A nanobody against a bacterial UPF0033 domain-containing protein

A cysteine stood out at this site on our target, a bacterial UPF0033 domain-containing protein. It sat in a strand beside a helix, and its backbone formed a hydrogen bond with the backbone of the starting nanobody's CDR3 loop.

The target sequence was: MPDTNTQTLDVRGEICPYPMLRTNRELDDSDPKPESLEVITDHPPALSTIPPEAMKRGYGCEIEEIKPGEWKIKLFK

The binder began as: QLQLVESGGGLVQAGGSMRLSCAASRNVSNALMGWHRQAPGKQRELVAKIILRYPEYADSVKGRFTISRDNTKNTVYLQMNSLKVEDTAVYYCAALDFRYMEEYWGQGTQVTVSS

Every structure and outcome here came from computation, and none from measurement. Residues were numbered sequentially along each chain, without an antibody numbering scheme.

At the start, the binder's CDR2 lay against target P44, L47, S48, I63 and W71, while CDR3 covered the target's helix at P51, P52 and M55 and its stretch from G58 to E62. Each variant was made from the best design up to that point, which we can call the current lead.

1. When F98→I was applied to CDR3, predicted binding went up sharply. The phenylalanine had rested on target P51, P52, M55 and C61. Isoleucine kept the backbone hydrogen bond to C61 and traded P52 for target I63, while binder L32 picked up P52. The smaller, branched side chain probably fitted better between helix and strand, letting the binder settle against the helix. This variant became the current lead.

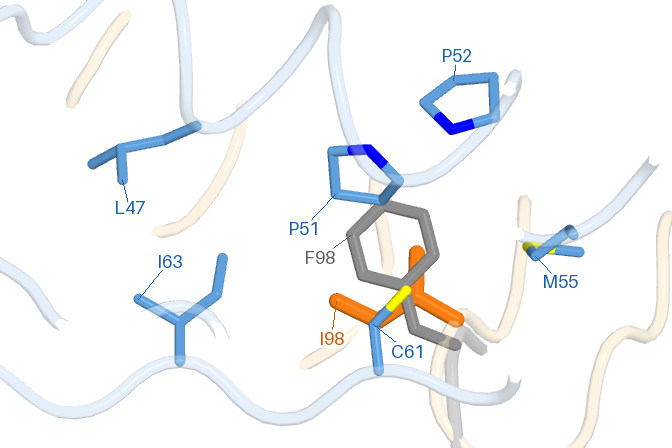
F98→I, with the old side chain in gray, the new one in orange, and target L47, P51, P52, M55, C61 and I63 in blue. These views use one predicted model apiece and draw its polar contacts as dashes; only those that persist from model to model count as bonds in the text.

2. According to the prediction, the variant with A31→F in CDR1 and E102→A in CDR3 bound better than the current lead. Position 31 had no consistent contact before or after, and position 102 only grazed target M55 either way. The contacts therefore left the gain unexplained, and neither replacement could take the credit alone. Both were carried forward.

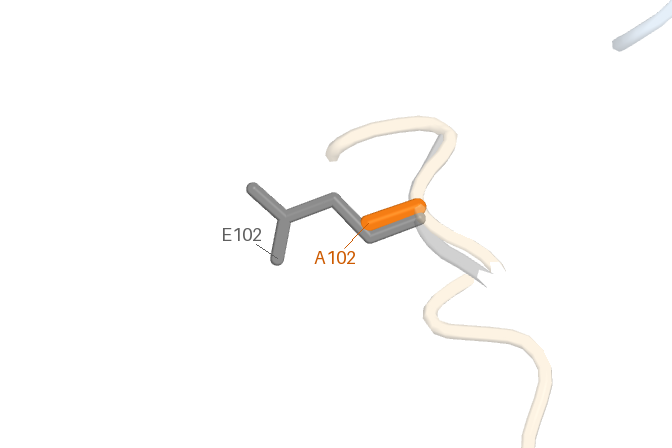
E102→A, with no target residue near enough to draw.

3. For this binder, A102→R in CDR3 was predicted to be neutral. Arginine, like alanine, merely brushed target M55. A position so far toward the rim apparently had room for a long, charged side chain but little to offer it. The current lead kept alanine.

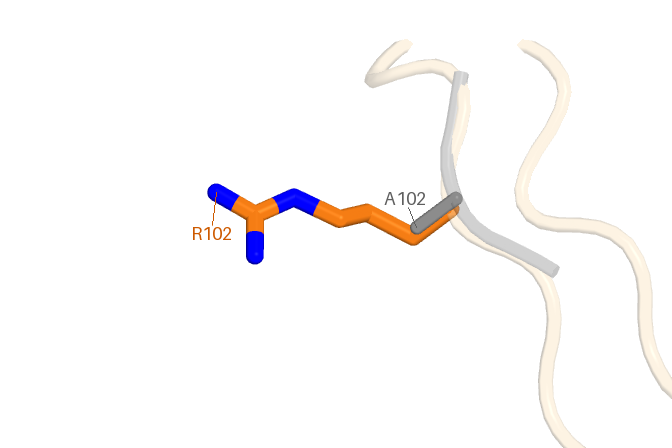
A102→R, with no target residue within drawing range.

4. Introduced into CDR2, E56→G made little difference to computed binding. The glutamate had leaned on target P45, whereas glycine found no lasting partner, and binder K49 also lost its hydrogen bond to the backbone of target S48. Either these contacts were worth little or something offset their loss. Glutamate stayed.

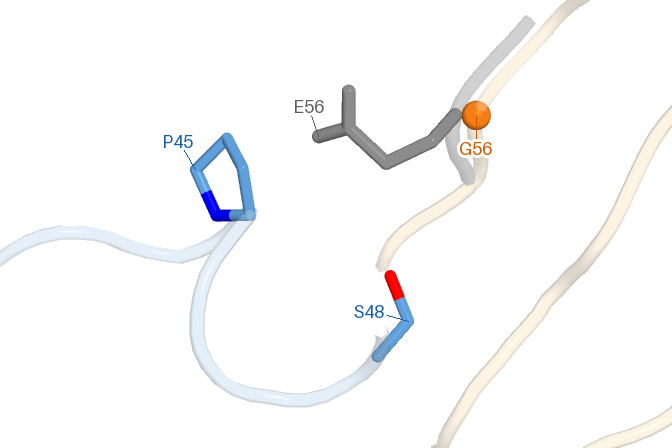
E56→G beside target P45 and S48.

5. With E56→D in CDR2 and I98→F in CDR3, the predicted verdict was a large impairment. The shorter aspartate left target P45 and only skimmed target S48. Phenylalanine held the backbone bond to target C61 but gave up I63, and binder L32 came away from target P52. Undoing the earlier gain at position 98 was the likelier cause, although this pair could not separate the two effects. Neither replacement was kept.

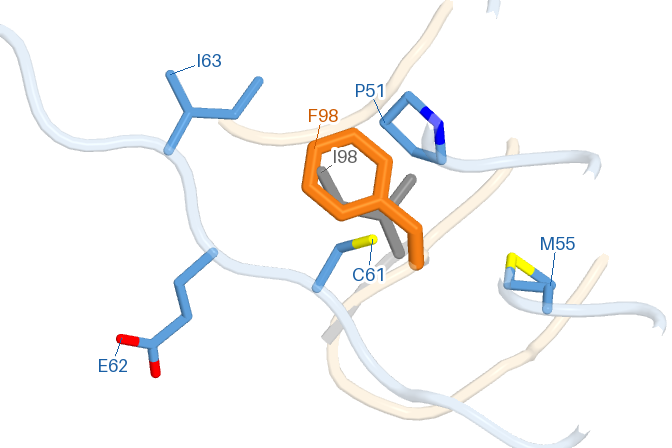
I98→F among target P51, M55, C61, E62 and I63.

6. When I51→L and E56→Y were applied together in CDR2, modelled binding fell steeply. In the current lead, I51 had nestled against target L47, S48 and I63, and E56 against target P45. The variant could not be placed reliably on the target, so we had no new contacts to read. Leucine's different branching, tyrosine's bulk, or both might have spoiled the fit, and the pair was dropped.

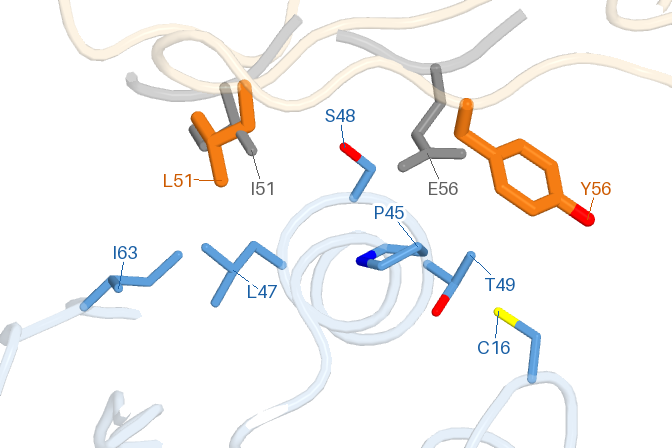
I51→L and E56→Y with target C16, P45, L47, S48, T49 and I63.

7. According to the prediction, the I51→N variant bound far worse than the current lead. No trustworthy arrangement of the complex emerged, and this time a single replacement was responsible. The isoleucine had covered the hydrocarbon side chains of target L47 and I63. Asparagine would have brought a polar amide to that patch, presumably shedding water without finding good hydrogen bonds in return. Isoleucine remained.

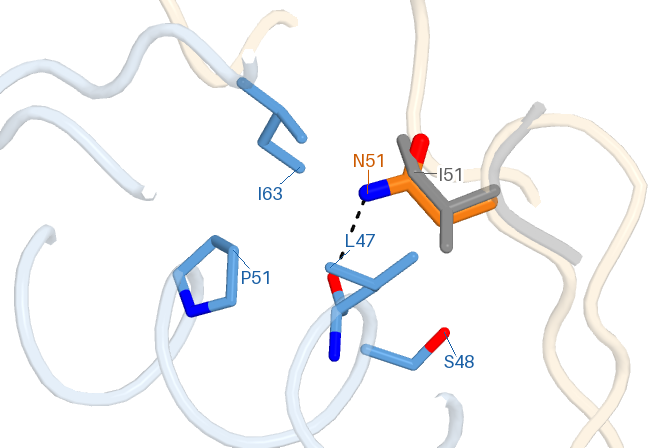
I51→N near target L47, S48, P51 and I63.

8. For this binder, M101→R in CDR3 was predicted to help binding. Both side chains lay along target M55, G58, Y59 and G60, where the helix led through a loop into the strand. With the partners unchanged, the contacts did not explain the gain. Arginine's long stem could plausibly pack as methionine had, while its charged tip suited the surrounding water or the target's acidic side chains. This variant became the current lead.

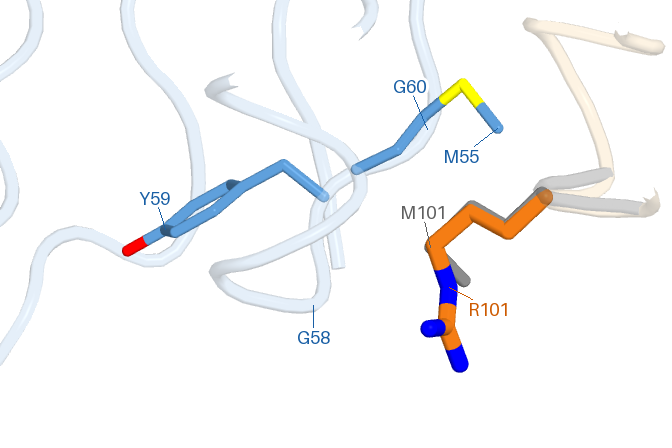
M101→R along target M55, G58, Y59 and G60.

9. Introduced together into CDR3, I98→F and R101→I were a major setback for predicted binding. Isoleucine at 101 met the same target residues as arginine. Phenylalanine at 98 retained its predecessor's partners, even target I63, and added target P52, yet binder L32 again lost P52. Touching I63 was thus no guarantee of a good fit. The ring may have kept L32 off the helix, though removing the arginine could also have cost something. The current lead was unchanged.

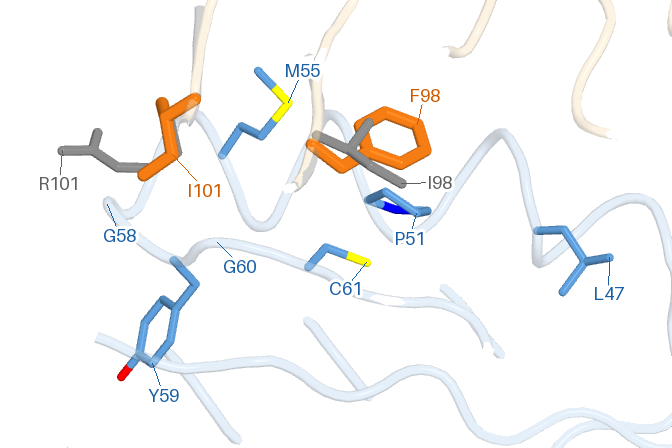
I98→F and R101→I with target L47, P51, M55, G58, Y59, G60 and C61.

10. With D97→I in CDR3, the computed verdict was a severe impairment. The aspartate had made only glancing contact with target M55, yet the variant had no dependable placement. Direct contacts could not account for this. One possibility was that aspartate helped shape the loop presenting its neighbours, binder L96 and I98. It was retained.

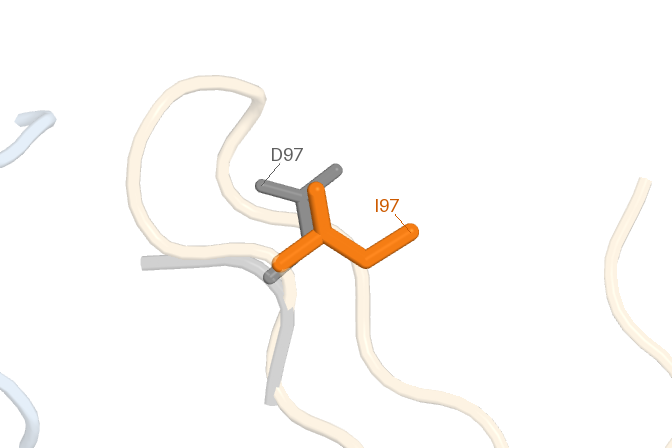
D97→I, with no target residue close enough to appear.

11. When Y54→H was applied to CDR2, predicted binding stayed about level. Tyrosine had lain against target P44, L47 and W71, and histidine kept L47 and W71 while letting go of P44. A smaller flat ring seemed sufficient, which suggested that the P44 contact was dispensable. The current lead kept tyrosine.

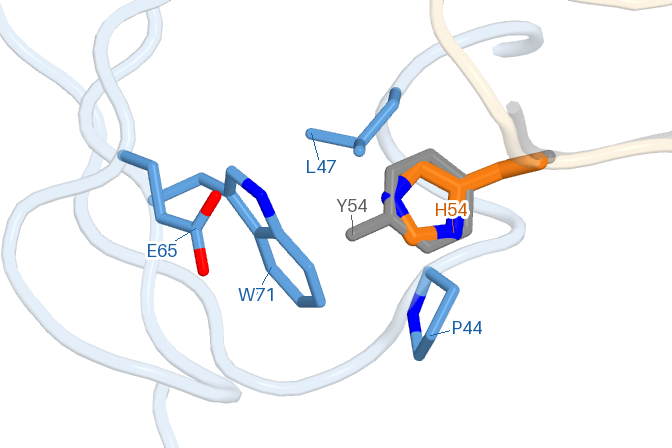
Y54→H beside target P44, L47, E65 and W71.

12. According to the prediction, the L52→D variant bound much more weakly than the current lead. This CDR2 leucine had scarcely reached target I63, but with aspartate the binder's position became uncertain. A negative charge might have been unwelcome beside hydrophobic I63, or might have disturbed the neighbouring salt bridge from binder R53 to target E65. The replacement was discarded.

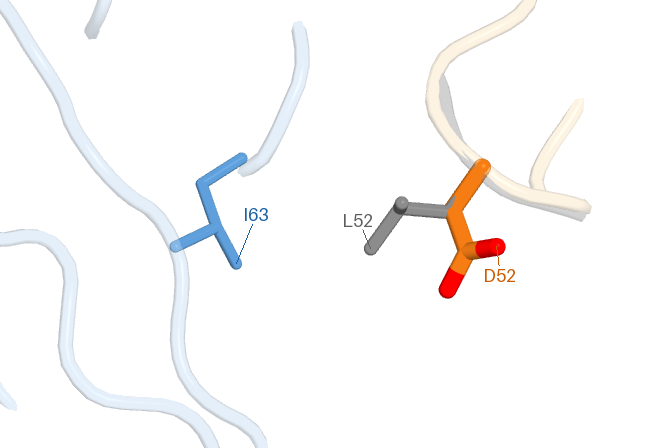
L52→D near target I63, with the variant laid onto the earlier design's pose.

13. For this binder, R53→G with Y54→P in CDR2 was predicted to hinder binding greatly. The pair removed both the arginine that paired with target E65 and the ring that covered target P44, L47 and W71, and no convincing complex resulted. Flexible glycine next to constrained proline could also have reshaped the loop. We could not apportion the damage, and neither replacement went forward.

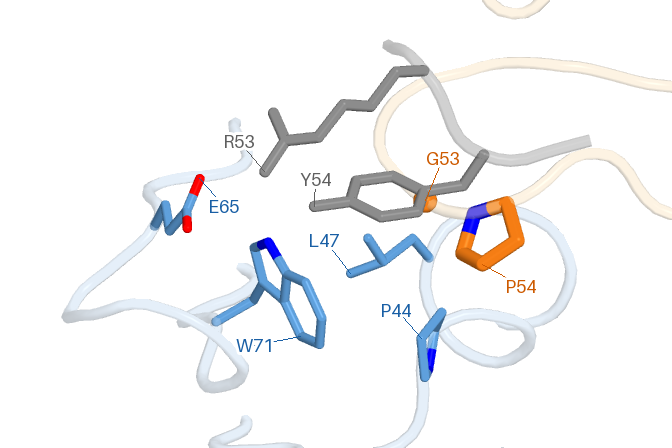
R53→G and Y54→P, overlaid on the earlier design's pose, with target P44, L47, E65 and W71.

14. Introduced into CDR2, L52→F was a roughly neutral change for modelled binding. Phenylalanine made fuller contact with target I63 than leucine had. At the same time, binder I51 lost I63, and binder R53 lost its salt bridge to target E65. The new packing appeared to come at the neighbours' expense, and leucine stayed.

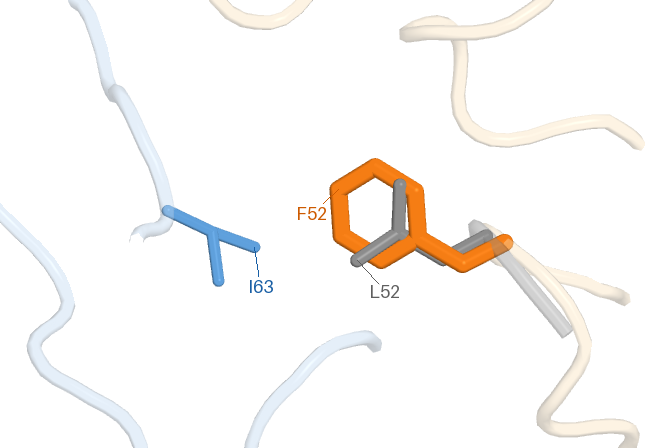
L52→F next to target I63.

15. With I98→F alone in CDR3, the predicted verdict was a large impairment. The backbone bond to target C61 survived, but the ring exchanged target I63 for P52, and binder L32 lost P52 once more. Phenylalanine was therefore enough to cause such a drop by itself. Each return to it had cost that L32 contact, supporting the inference that its bulk interfered with packing against the helix. Isoleucine was kept.

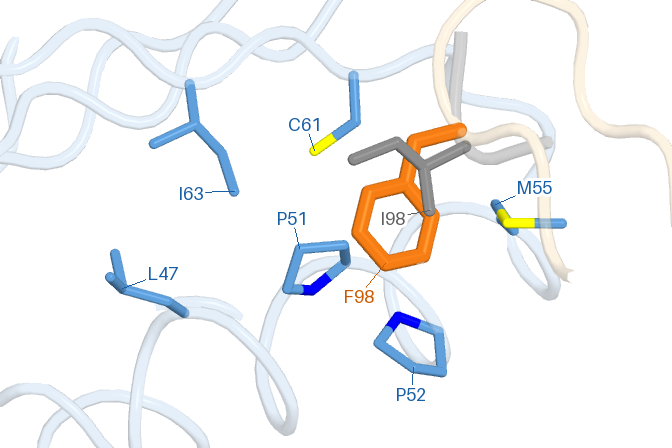
I98→F among target L47, P51, P52, M55, C61 and I63.

16. When Y54→F was applied to CDR2, computed binding stayed essentially flat. Phenylalanine met target P44, L47 and W71 just as tyrosine had. The ring seemed to do the work, with little contribution from the hydroxyl, and the current lead stood.

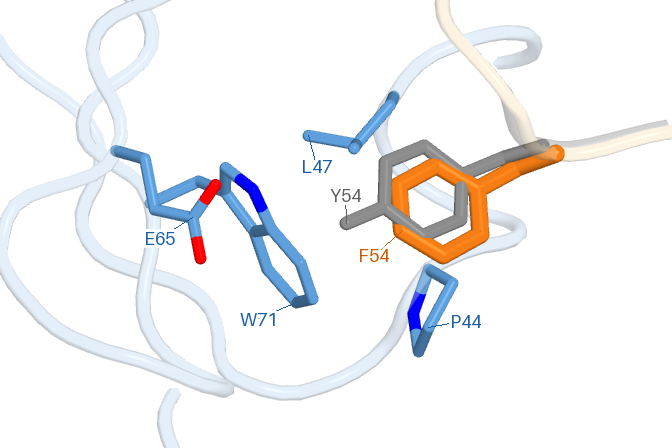
Y54→F with target P44, L47, E65 and W71.

17. According to the prediction, the Y54→K variant bound far worse than the current lead. Where tyrosine had sat against target P44, L47 and W71, lysine gave no reliable complex to inspect. Histidine and phenylalanine had both been tolerated, so this patch probably needed a flat ring, which a flexible, charged chain could not imitate. Tyrosine remained.

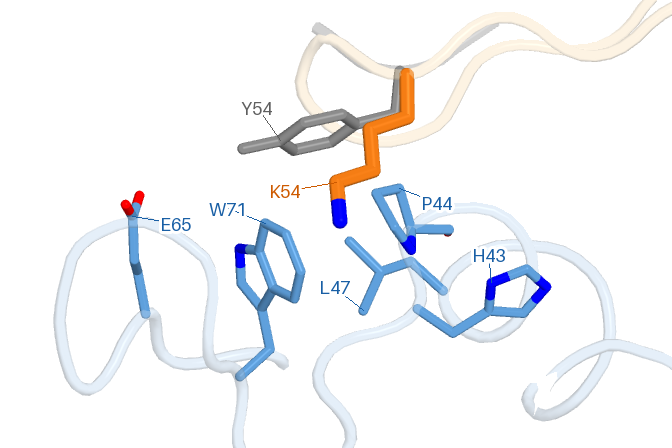
Y54→K, placed on the earlier design's pose, with target H43, P44, L47, E65 and W71.

The best design overall was variant 8, which carried A31→F, F98→I, M101→R and E102→A. It was predicted to bind far better than the starting nanobody, and its interface was modelled with confidence.

Its sequence was: QLQLVESGGGLVQAGGSMRLSCAASRNVSNFLMGWHRQAPGKQRELVAKIILRYPEYADSVKGRFTISRDNTKNTVYLQMNSLKVEDTAVYYCAALDIRYRAEYWGQGTQVTVSS

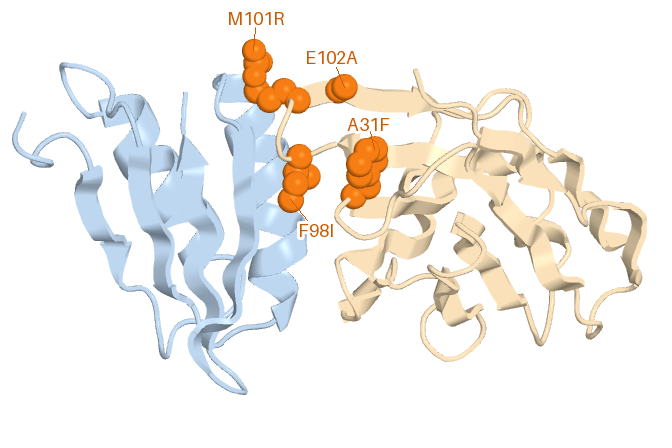
The whole final complex, with the target in pale blue, the binder in pale orange, and side chains that differ from the start as orange spheres.

So what did this target want from a binder? In CDR3, the predictions favored a compact, branched isoleucine at 98, set against target P51, M55 and I63 and bonded through its backbone to C61, with binder L32 reaching target P52. They preferred arginine to methionine at 101, along the target's loop. Binder L96 on the helix and a salt bridge from binder R99 to target E62 completed that side, though neither position was varied.

In CDR2, they favored hydrophobic isoleucine at 51 against target L47 and I63, and an aromatic ring at 54 against target L47 and W71. Binder R53 paired with target E65, but was never replaced alone. Binder positions 56 and 102 looked more forgiving, accepting glycine and arginine respectively. The choices to avoid in the binder, by these predictions, were phenylalanine at 98, asparagine at 51, aspartate at 52, lysine at 54, the glycine and proline pair at 53 and 54, and isoleucine in place of the easily overlooked D97.